Designing a Helical Minibinder for an IclR Family Regulator

The target is an IclR family transcriptional regulator from Eubacteriales, possibly just one domain of the full protein.

Target sequence: MRLKEKTHRKFVEFFEKISSMYQGKDFELAYSDIQRETGAASVTLKRAIQALAEDGVIEVQPGRNSRYARFRYLLAAPDIEETPLDASAAETQDSETPSAEESARFGEVFESMTEDVRELTQLVDHLKRRVRNQEMAIALLQDRLAEIEDKLRKH

The binder has 73 residues arranged in two helices.

Starting design: SIFEEHFREIRESLKKVEKKLEKLKEALASANPPKIKELKKQAKEIFKEIERLEKKLDKNEKEMMEAIEKLEA

Co-folded model of the target and the binder:
């Protein structure tokens, strides 16, 4: 599962910040704390953590329960090559938070899509039940026809 | 029987819908933002296919009720 580049950067910055507070050691976080700090929806959060682990940015292990996970930040902080972009064009490129709005919009589309898939699954299950019910009704009609044919023979 | 042919067709269409839905689920797991827009279009098409199948089932139900009435007469 892949993240939007801006969402990916947001999560990398978050985990890098926490890792530096723990001096590069692993740390345990509640998923709700990560959501609050990143602004991500719960589905986006799970996707983001999985994608970062696949990219080798973090290592994830189960925490004390399903609400917690242990993390280890595996990347060095990006250095010099990112600062020139911030310094030279910050007011024209970065000042109008269009990146943050784009990330929020893509998160909403992903949640909308996930909900669509859930609804489609329910509709397919309903269709399967209707087909099954109609097949049973046809079998009963065929049995009825066989009974009527037997009665006609006796006359 | 005409009902058996109608059900065969409906079962085939339902299997296709299930397959498309499974592909959609797999694609969503690896989707990037441009792919999500394409997947929304695929989801809309699947919704329309389901609606067509619901209408076919409604028609089959009506025909079965008519057949029952003829048998009782």
């Amino acid at each position: 599962m892949r993240l939007k580049e801006k969402t990916h950067r947001k999560f990398v910055e978050f985990f890098e910040k926490i890792s530096s507070m723990y001096q590069g050691k692993d740390f345990e976080l509640a998923y709700s704390d990560i959501q609050r700090e990143t602004g991500a929806a719960s589905v986006t959060l799970k996707r983001a953590i999985q994608a970062l682990a696949e990219d080798g940015v973090i290592e994830v292990q189960p925490g004390r329960n399903s609400r917690y996970a242990r993390f280890r930040y595996l990347l060095a902080a990006p250095d010099i090559e990112e600062t020139p972009l911030d310094a030279s064009a910050a007011e024209t490129q970065d000042s109008e938070t269009p990146s943050a709005e784009e990330s929020a919009r893509f998160g909403e589309v992903f949640e909308s899509m996930t909900e669509d898939v859930r609804e489609l699954t329910q509709l397919v299950d309903h269709l399967k039940r209707r087909v099954r019910n109609q097949e049973m009704a046809i079998a009963l009609l065929q049995d009825r026809l066989a009974e009527i044919e037997d009665k006609l023979r006796k006359h | 029987s005409i009902f058996e042919e109608h059900f065969r067709e409906i079962r085939e269409s339902l299997k296709k819908v299930e397959k498309k839905l499974e592909k959609l689920k797999e694609a969503l797991a690896s989707a990037n933002p441009p792919k999500i827009k394409e997947l929304k279009k695929q989801a809309k098409e699947i919704f329309k296919e389901i609606e067509r199948l619901e209408k076919k089932l409604d028609k089959n139900e009506k025909e079965m009720m008519e057949a029952i009435e003829k048998l009782e007469a």

The site runs along a helical stretch of the target from about F106 to Q142. Nonpolar residues such as M113, L120, L127 and I138 form a stripe, bordered by charged ones such as D116, K128, R130 and E135. All structures and binding outcomes here come from computation, not from experiment.

Each mutant is made from the working design, the best so far, and compared with it. Swaps always name binder residues.

Mutant 1 is L28V+F47Y. L28 rests on target F110 and M113, while F47 covers target D116, E119, L120 and L123. Here is the call: predicted binding is flat. Both replacements keep their partners, and Y47 adds a hydrogen bond to target E119. An exposed hydrogen bond competes with water, which may limit its worth. The starting design stays.

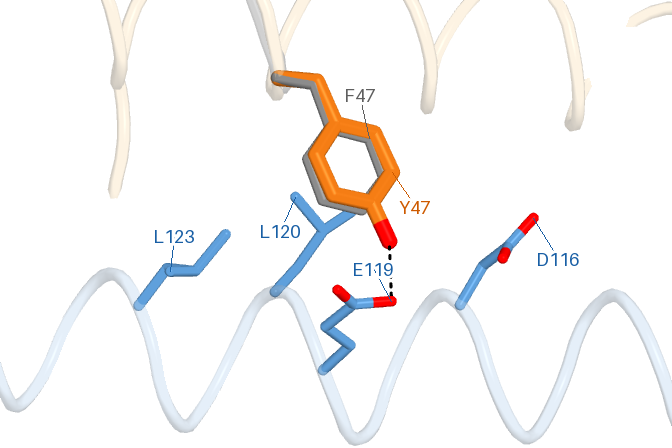
F47Y beside target D116, E119, L120 and L123, with the old side chain gray, the new one orange and target residues blue. The close-ups each come from a single predicted structure, whose polar contacts are dashed; only those that persist from model to model count as bonds in the text.

Mutant 2 is L39M+N60Q. L39 lies against target M113, and N60 only grazes target Q134. For this binder, the modelled association is on par with the working design. Both contacts persist, though binder M64 loses target A137. The swaps preserve each position's chemistry, probably explaining the tie, and neither is kept.

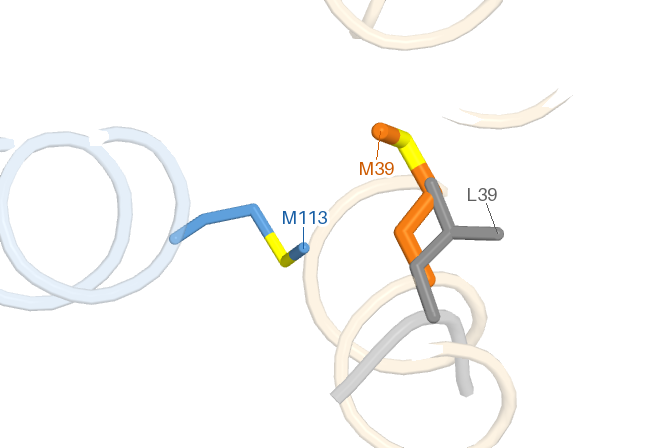
L39M beside target M113.

Mutant 3 is E4D+L21I. E4 hydrogen-bonds to target Q142, and L21 touches target L120, T121 and V124. The pair leaves an equally good binder in the prediction. The shorter D4 has no lasting partner and I21 retains only L120, while binder R11 gains target V131. The lost contacts seem dispensable here. The working design is unchanged.

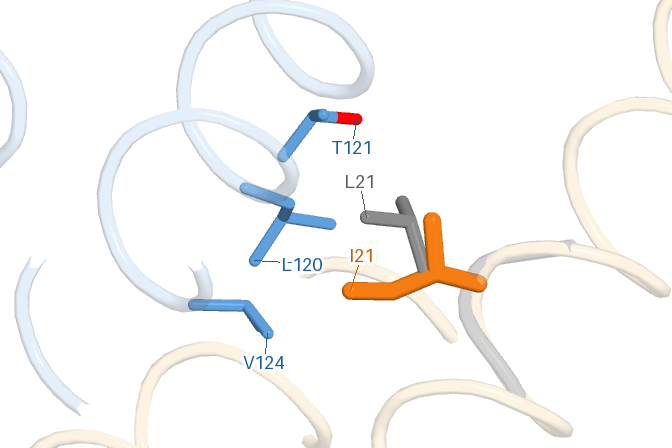
L21I beside target L120, T121 and V124.

Mutant 4 is I10V+I68M. I10 brushes target V131, and I68 leans on target L141. These swaps do not change computed binding. V10 remains marginal, while M68 holds L141 and also reaches target K17. That extra reach brings no evident net benefit, and we keep neither swap.

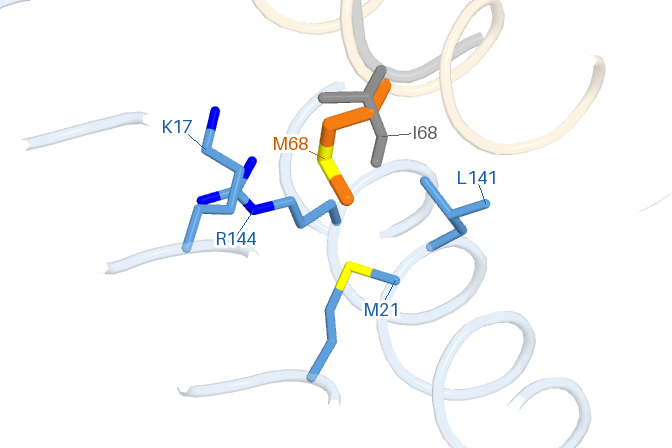
I68M with target K17, M21, L141 and R144.

Mutant 5 is E61D. E61 forms a salt bridge with target R130. The call: predicted binding is up by a large margin. D61 keeps the bridge and adds hydrogen bonds to target Y22 and Q134. Elsewhere, binder E51 pairs with target R64, and binder I10 and I50 settle against target V131 and V124, although binder E4 loses its hydrogen bond. Aspartate is one carbon shorter, which plausibly places its carboxylate where it can link the long target helix to Y22, far away in sequence. This becomes the working design.

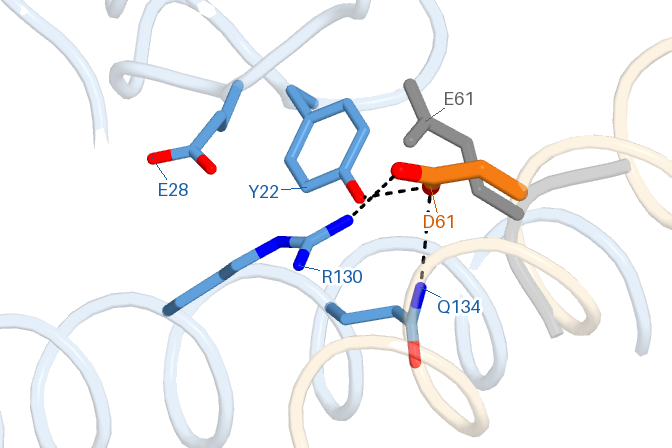
E61D with target Y22, E28, R130 and Q134.

Mutant 6 is K40Q. K40 hydrogen-bonds to target S112, lies along M113 and forms a salt bridge with D116. The mutant's modelled association is strongly disfavored relative to the working design. Q40 retains only M113, and neighboring binder residues I36 and L39 lose some packing. Shorter and uncharged, glutamine probably cannot anchor this end as lysine does. K40 stays.

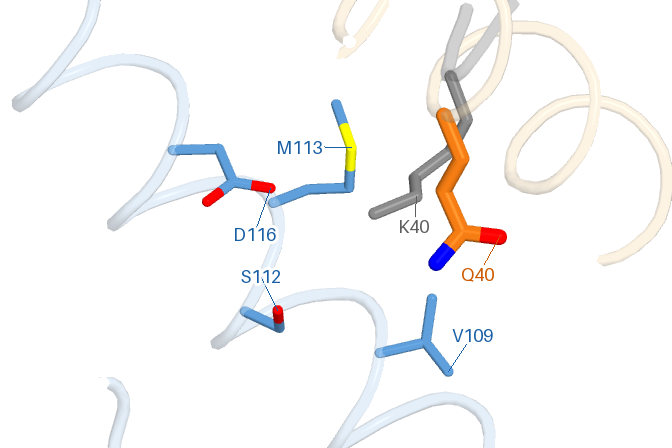
K40Q with target V109, S112, M113 and D116.

Mutant 7 is I46V. I46 sits against target L120. The swap leaves a binder predicted to be equally good. V46 still reaches L120, while small contacts come and go elsewhere, so the missing methyl group appears to matter little. We retain I46.

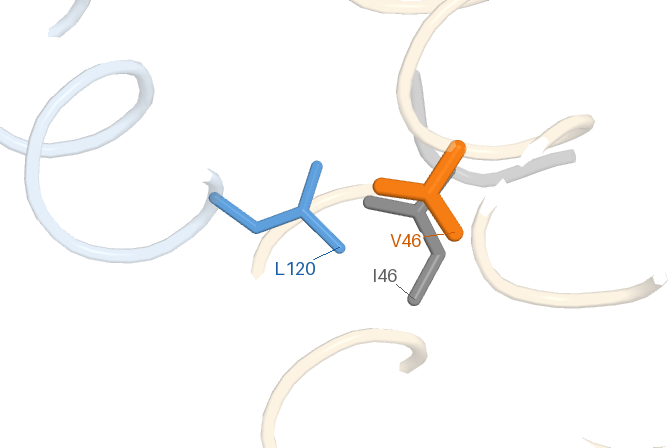
I46V beside target L120.

Mutant 8 is S30T+I68M. S30 has no persistent target partner, and I68 now touches target K17 and M21. Together the swaps help computed binding. T30 also stays clear of the target, while M68 spans target M21 and L141, a nonpolar pair that may suit flexible methionine. But I68M was part of the tie in mutant 4, before D61 arrived, and neither swap is tested alone, so credit cannot be assigned. Both enter the working design.

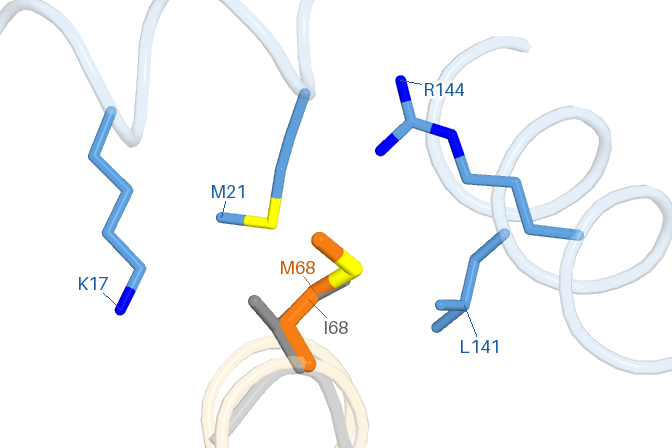
I68M with target K17, M21, L141 and R144.

Mutant 9 is I50M. I50 nestles against target L123 and V124. Here the call is that predicted binding is sharply down. M50 keeps both and adds target L127, but in the binder's first helix, F7 and I10 lose target V131 and L21 loses V124. The longer side chain may disturb how the helices sit, so touching more locally need not mean fitting better. I50 stays.

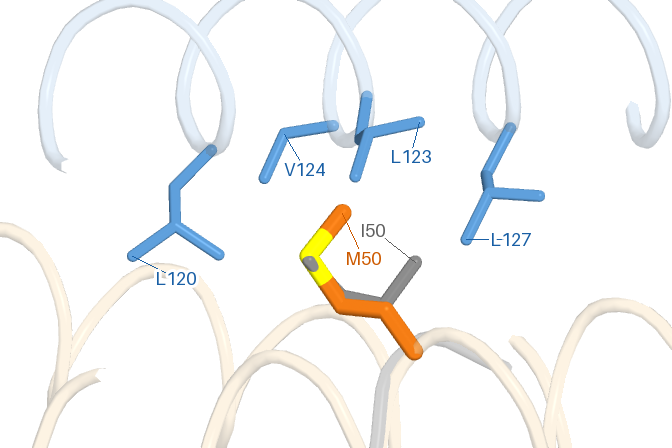
I50M with target L120, L123, V124 and L127.

Mutant 10 is F47Y+N60Q. F47 covers target D116, E119, L120 and L123, and N60 now both hydrogen-bonds to and rests on target Q134. For this binder, modelled association is disfavored. Y47 hydrogen-bonds to E119 but leaves D116, and Q60 keeps only its hydrogen bond. Each swap appeared earlier in a tie, so the fit may have become less forgiving, though we cannot say which is responsible. Both are dropped.

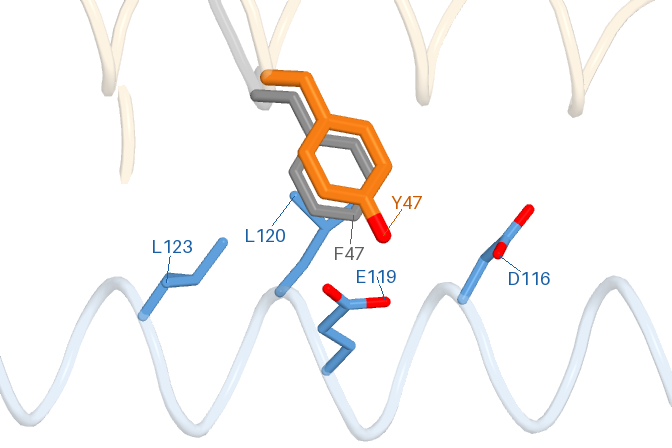
F47Y with target D116, E119, L120 and L123.

Mutant 11 is F3I. F3 contacts target I138. The swap leaves a stronger binder in the prediction. I3 holds I138 and also meets target Q142. Farther off, binder E18 gains target V124, while binder D58 loses a hydrogen bond to target Y68. A compact, branched side chain may fit here better than a ring. I3 joins the working design.

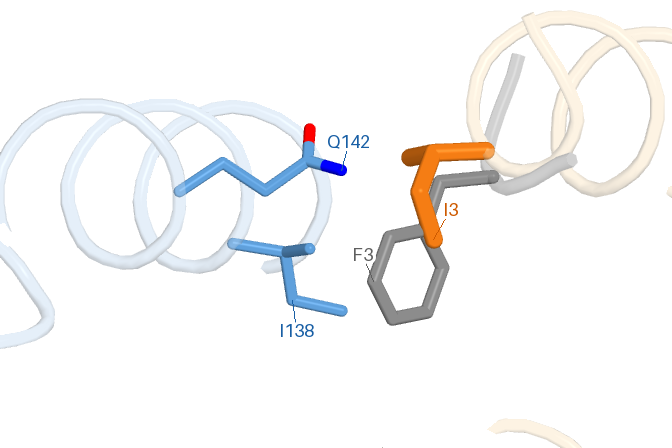
F3I beside target I138 and Q142.

Mutant 12 is R11K+L28H. R11 forms a salt bridge with target E135, and L28 rests on target F110 and M113. This pair hurts computed binding. K11 keeps the bridge, and H28 keeps its partners while adding a hydrogen bond to target T114. Polar histidine may suit this greasy patch poorly, or lysine may replace arginine imperfectly; the mutant cannot separate these explanations. Neither swap is kept.

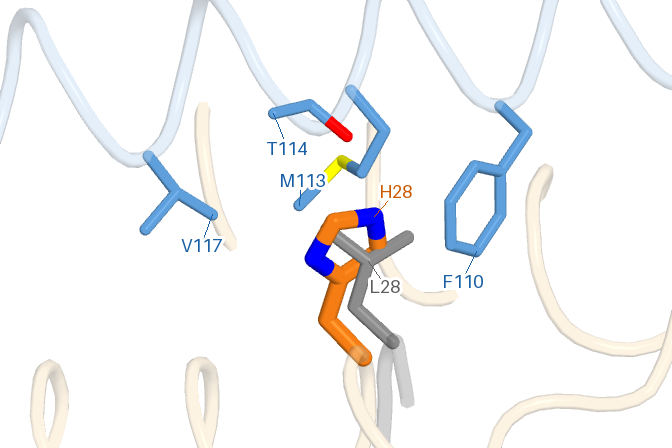
L28H with target F110, M113, T114 and V117.

Mutant 13 is I50V. I50 again starts against target L123 and V124. The call: predicted binding is far down. V50 only skims target L123, V124 and L127, and the bridge from binder E51 to target R64 disappears. Taken with mutant 9, this suggests a need for isoleucine's particular shape, with valine too small and methionine too long. I50 remains.

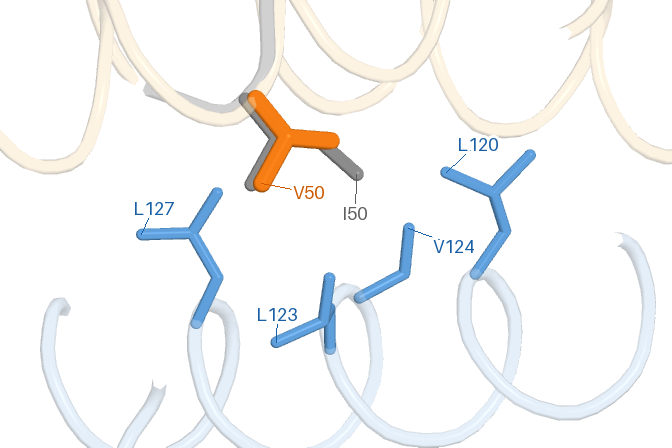
I50V with target L120, L123, V124 and L127.

Mutant 14 is I36V. I36 touches target F106, V109 and F110. Modelled association is on par with the working design. V36 keeps V109 and trades the aromatic partners for target M113, so alternative nonpolar packing seems to suffice here. We keep I36.

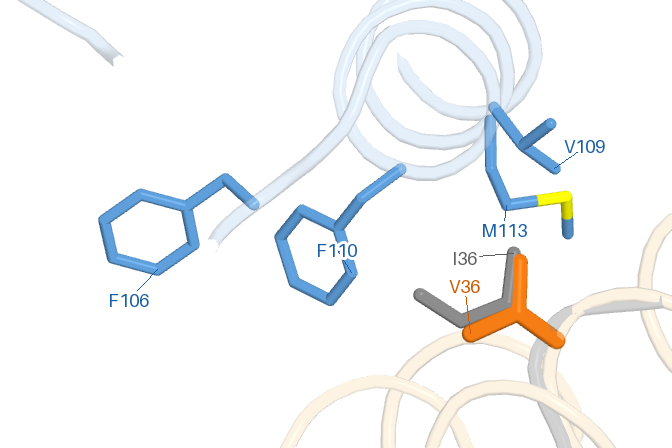
I36V with target F106, V109, F110 and M113.

Mutant 15 is E54D+E72R. E54 bridges to target R64 and R130, touches L127 and lies near the like-charged E28. Binder E72 pairs with target K17. The swaps leave an equally good binder by prediction. D54 keeps its bridges but loses L127. R72 puts a positive charge near K17, but binder E69 takes over that salt bridge, perhaps compensating. The working design stands.

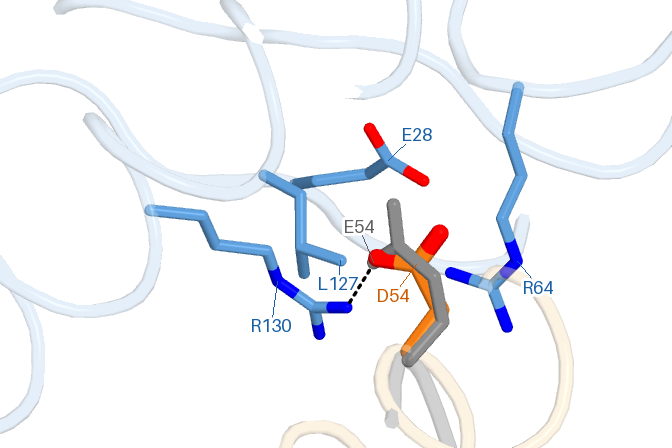
E54D with target E28, R64, L127 and R130.

Mutant 16 is F47M+M68K. F47 covers target D116, E119, L120 and L123, and M68 spans target M21 and L141. The pair badly hurts computed binding. M47 retains only the leucines, while K68 loses L141 and brings its charge near target R144. Lost ring coverage and charge repulsion are both plausible causes. Neither swap is carried forward.

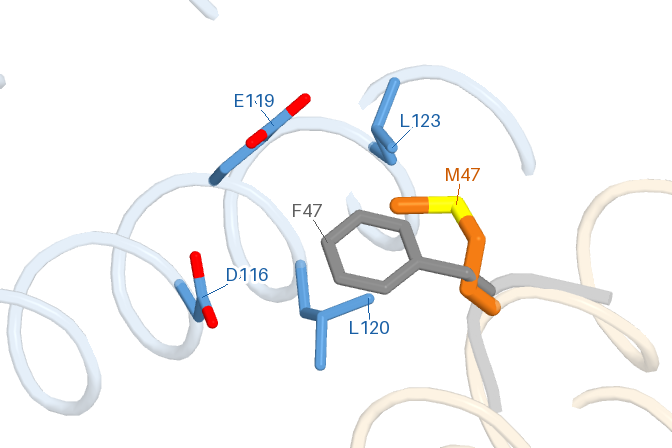
F47M with target D116, E119, L120 and L123.

The best design overall is mutant 11, carrying F3I+S30T+E61D+I68M. It is predicted to bind far better than the start, and its modelled interface is confident.

Final design: SIIEEHFREIRESLKKVEKKLEKLKEALATANPPKIKELKKQAKEIFKEIERLEKKLDKNDKEMMEAMEKLEA

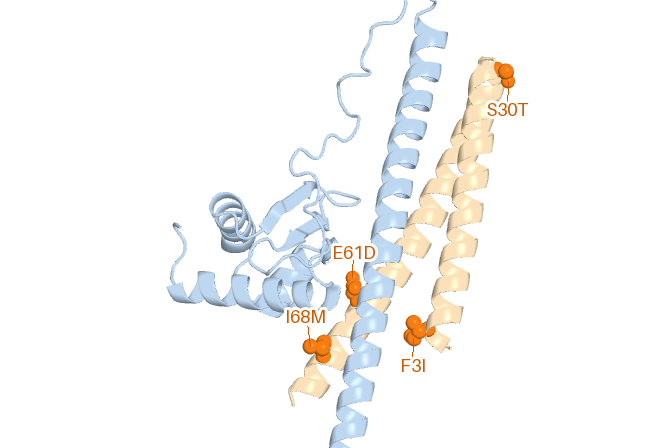
The final complex, with the target pale blue, the binder pale orange and side chains that differ from the start as orange spheres.

What does this target want? The predictions favor a close nonpolar fit along its helical stripe, secured by polar anchors. The clearest preferences are binder D61 among target Y22, R130 and Q134, binder K40 against target S112 and D116, and binder I50 on target L123 and V124. They also favor isoleucine over phenylalanine at binder position 3, beside target I138. With less certainty, because the swaps came in pairs, they support phenylalanine at 47, methionine at 68 and a nonpolar residue at 28. Binder positions 36 and 46 tolerate valine.

The predictions argue against removing the lysine at 40 or resizing the isoleucine at 50, and more tentatively against a positive charge at 68, near target R144. An added hydrogen bond or contact is not enough by itself: what the models appear to favor is a side chain that fits its own patch while preserving the rest of the interface.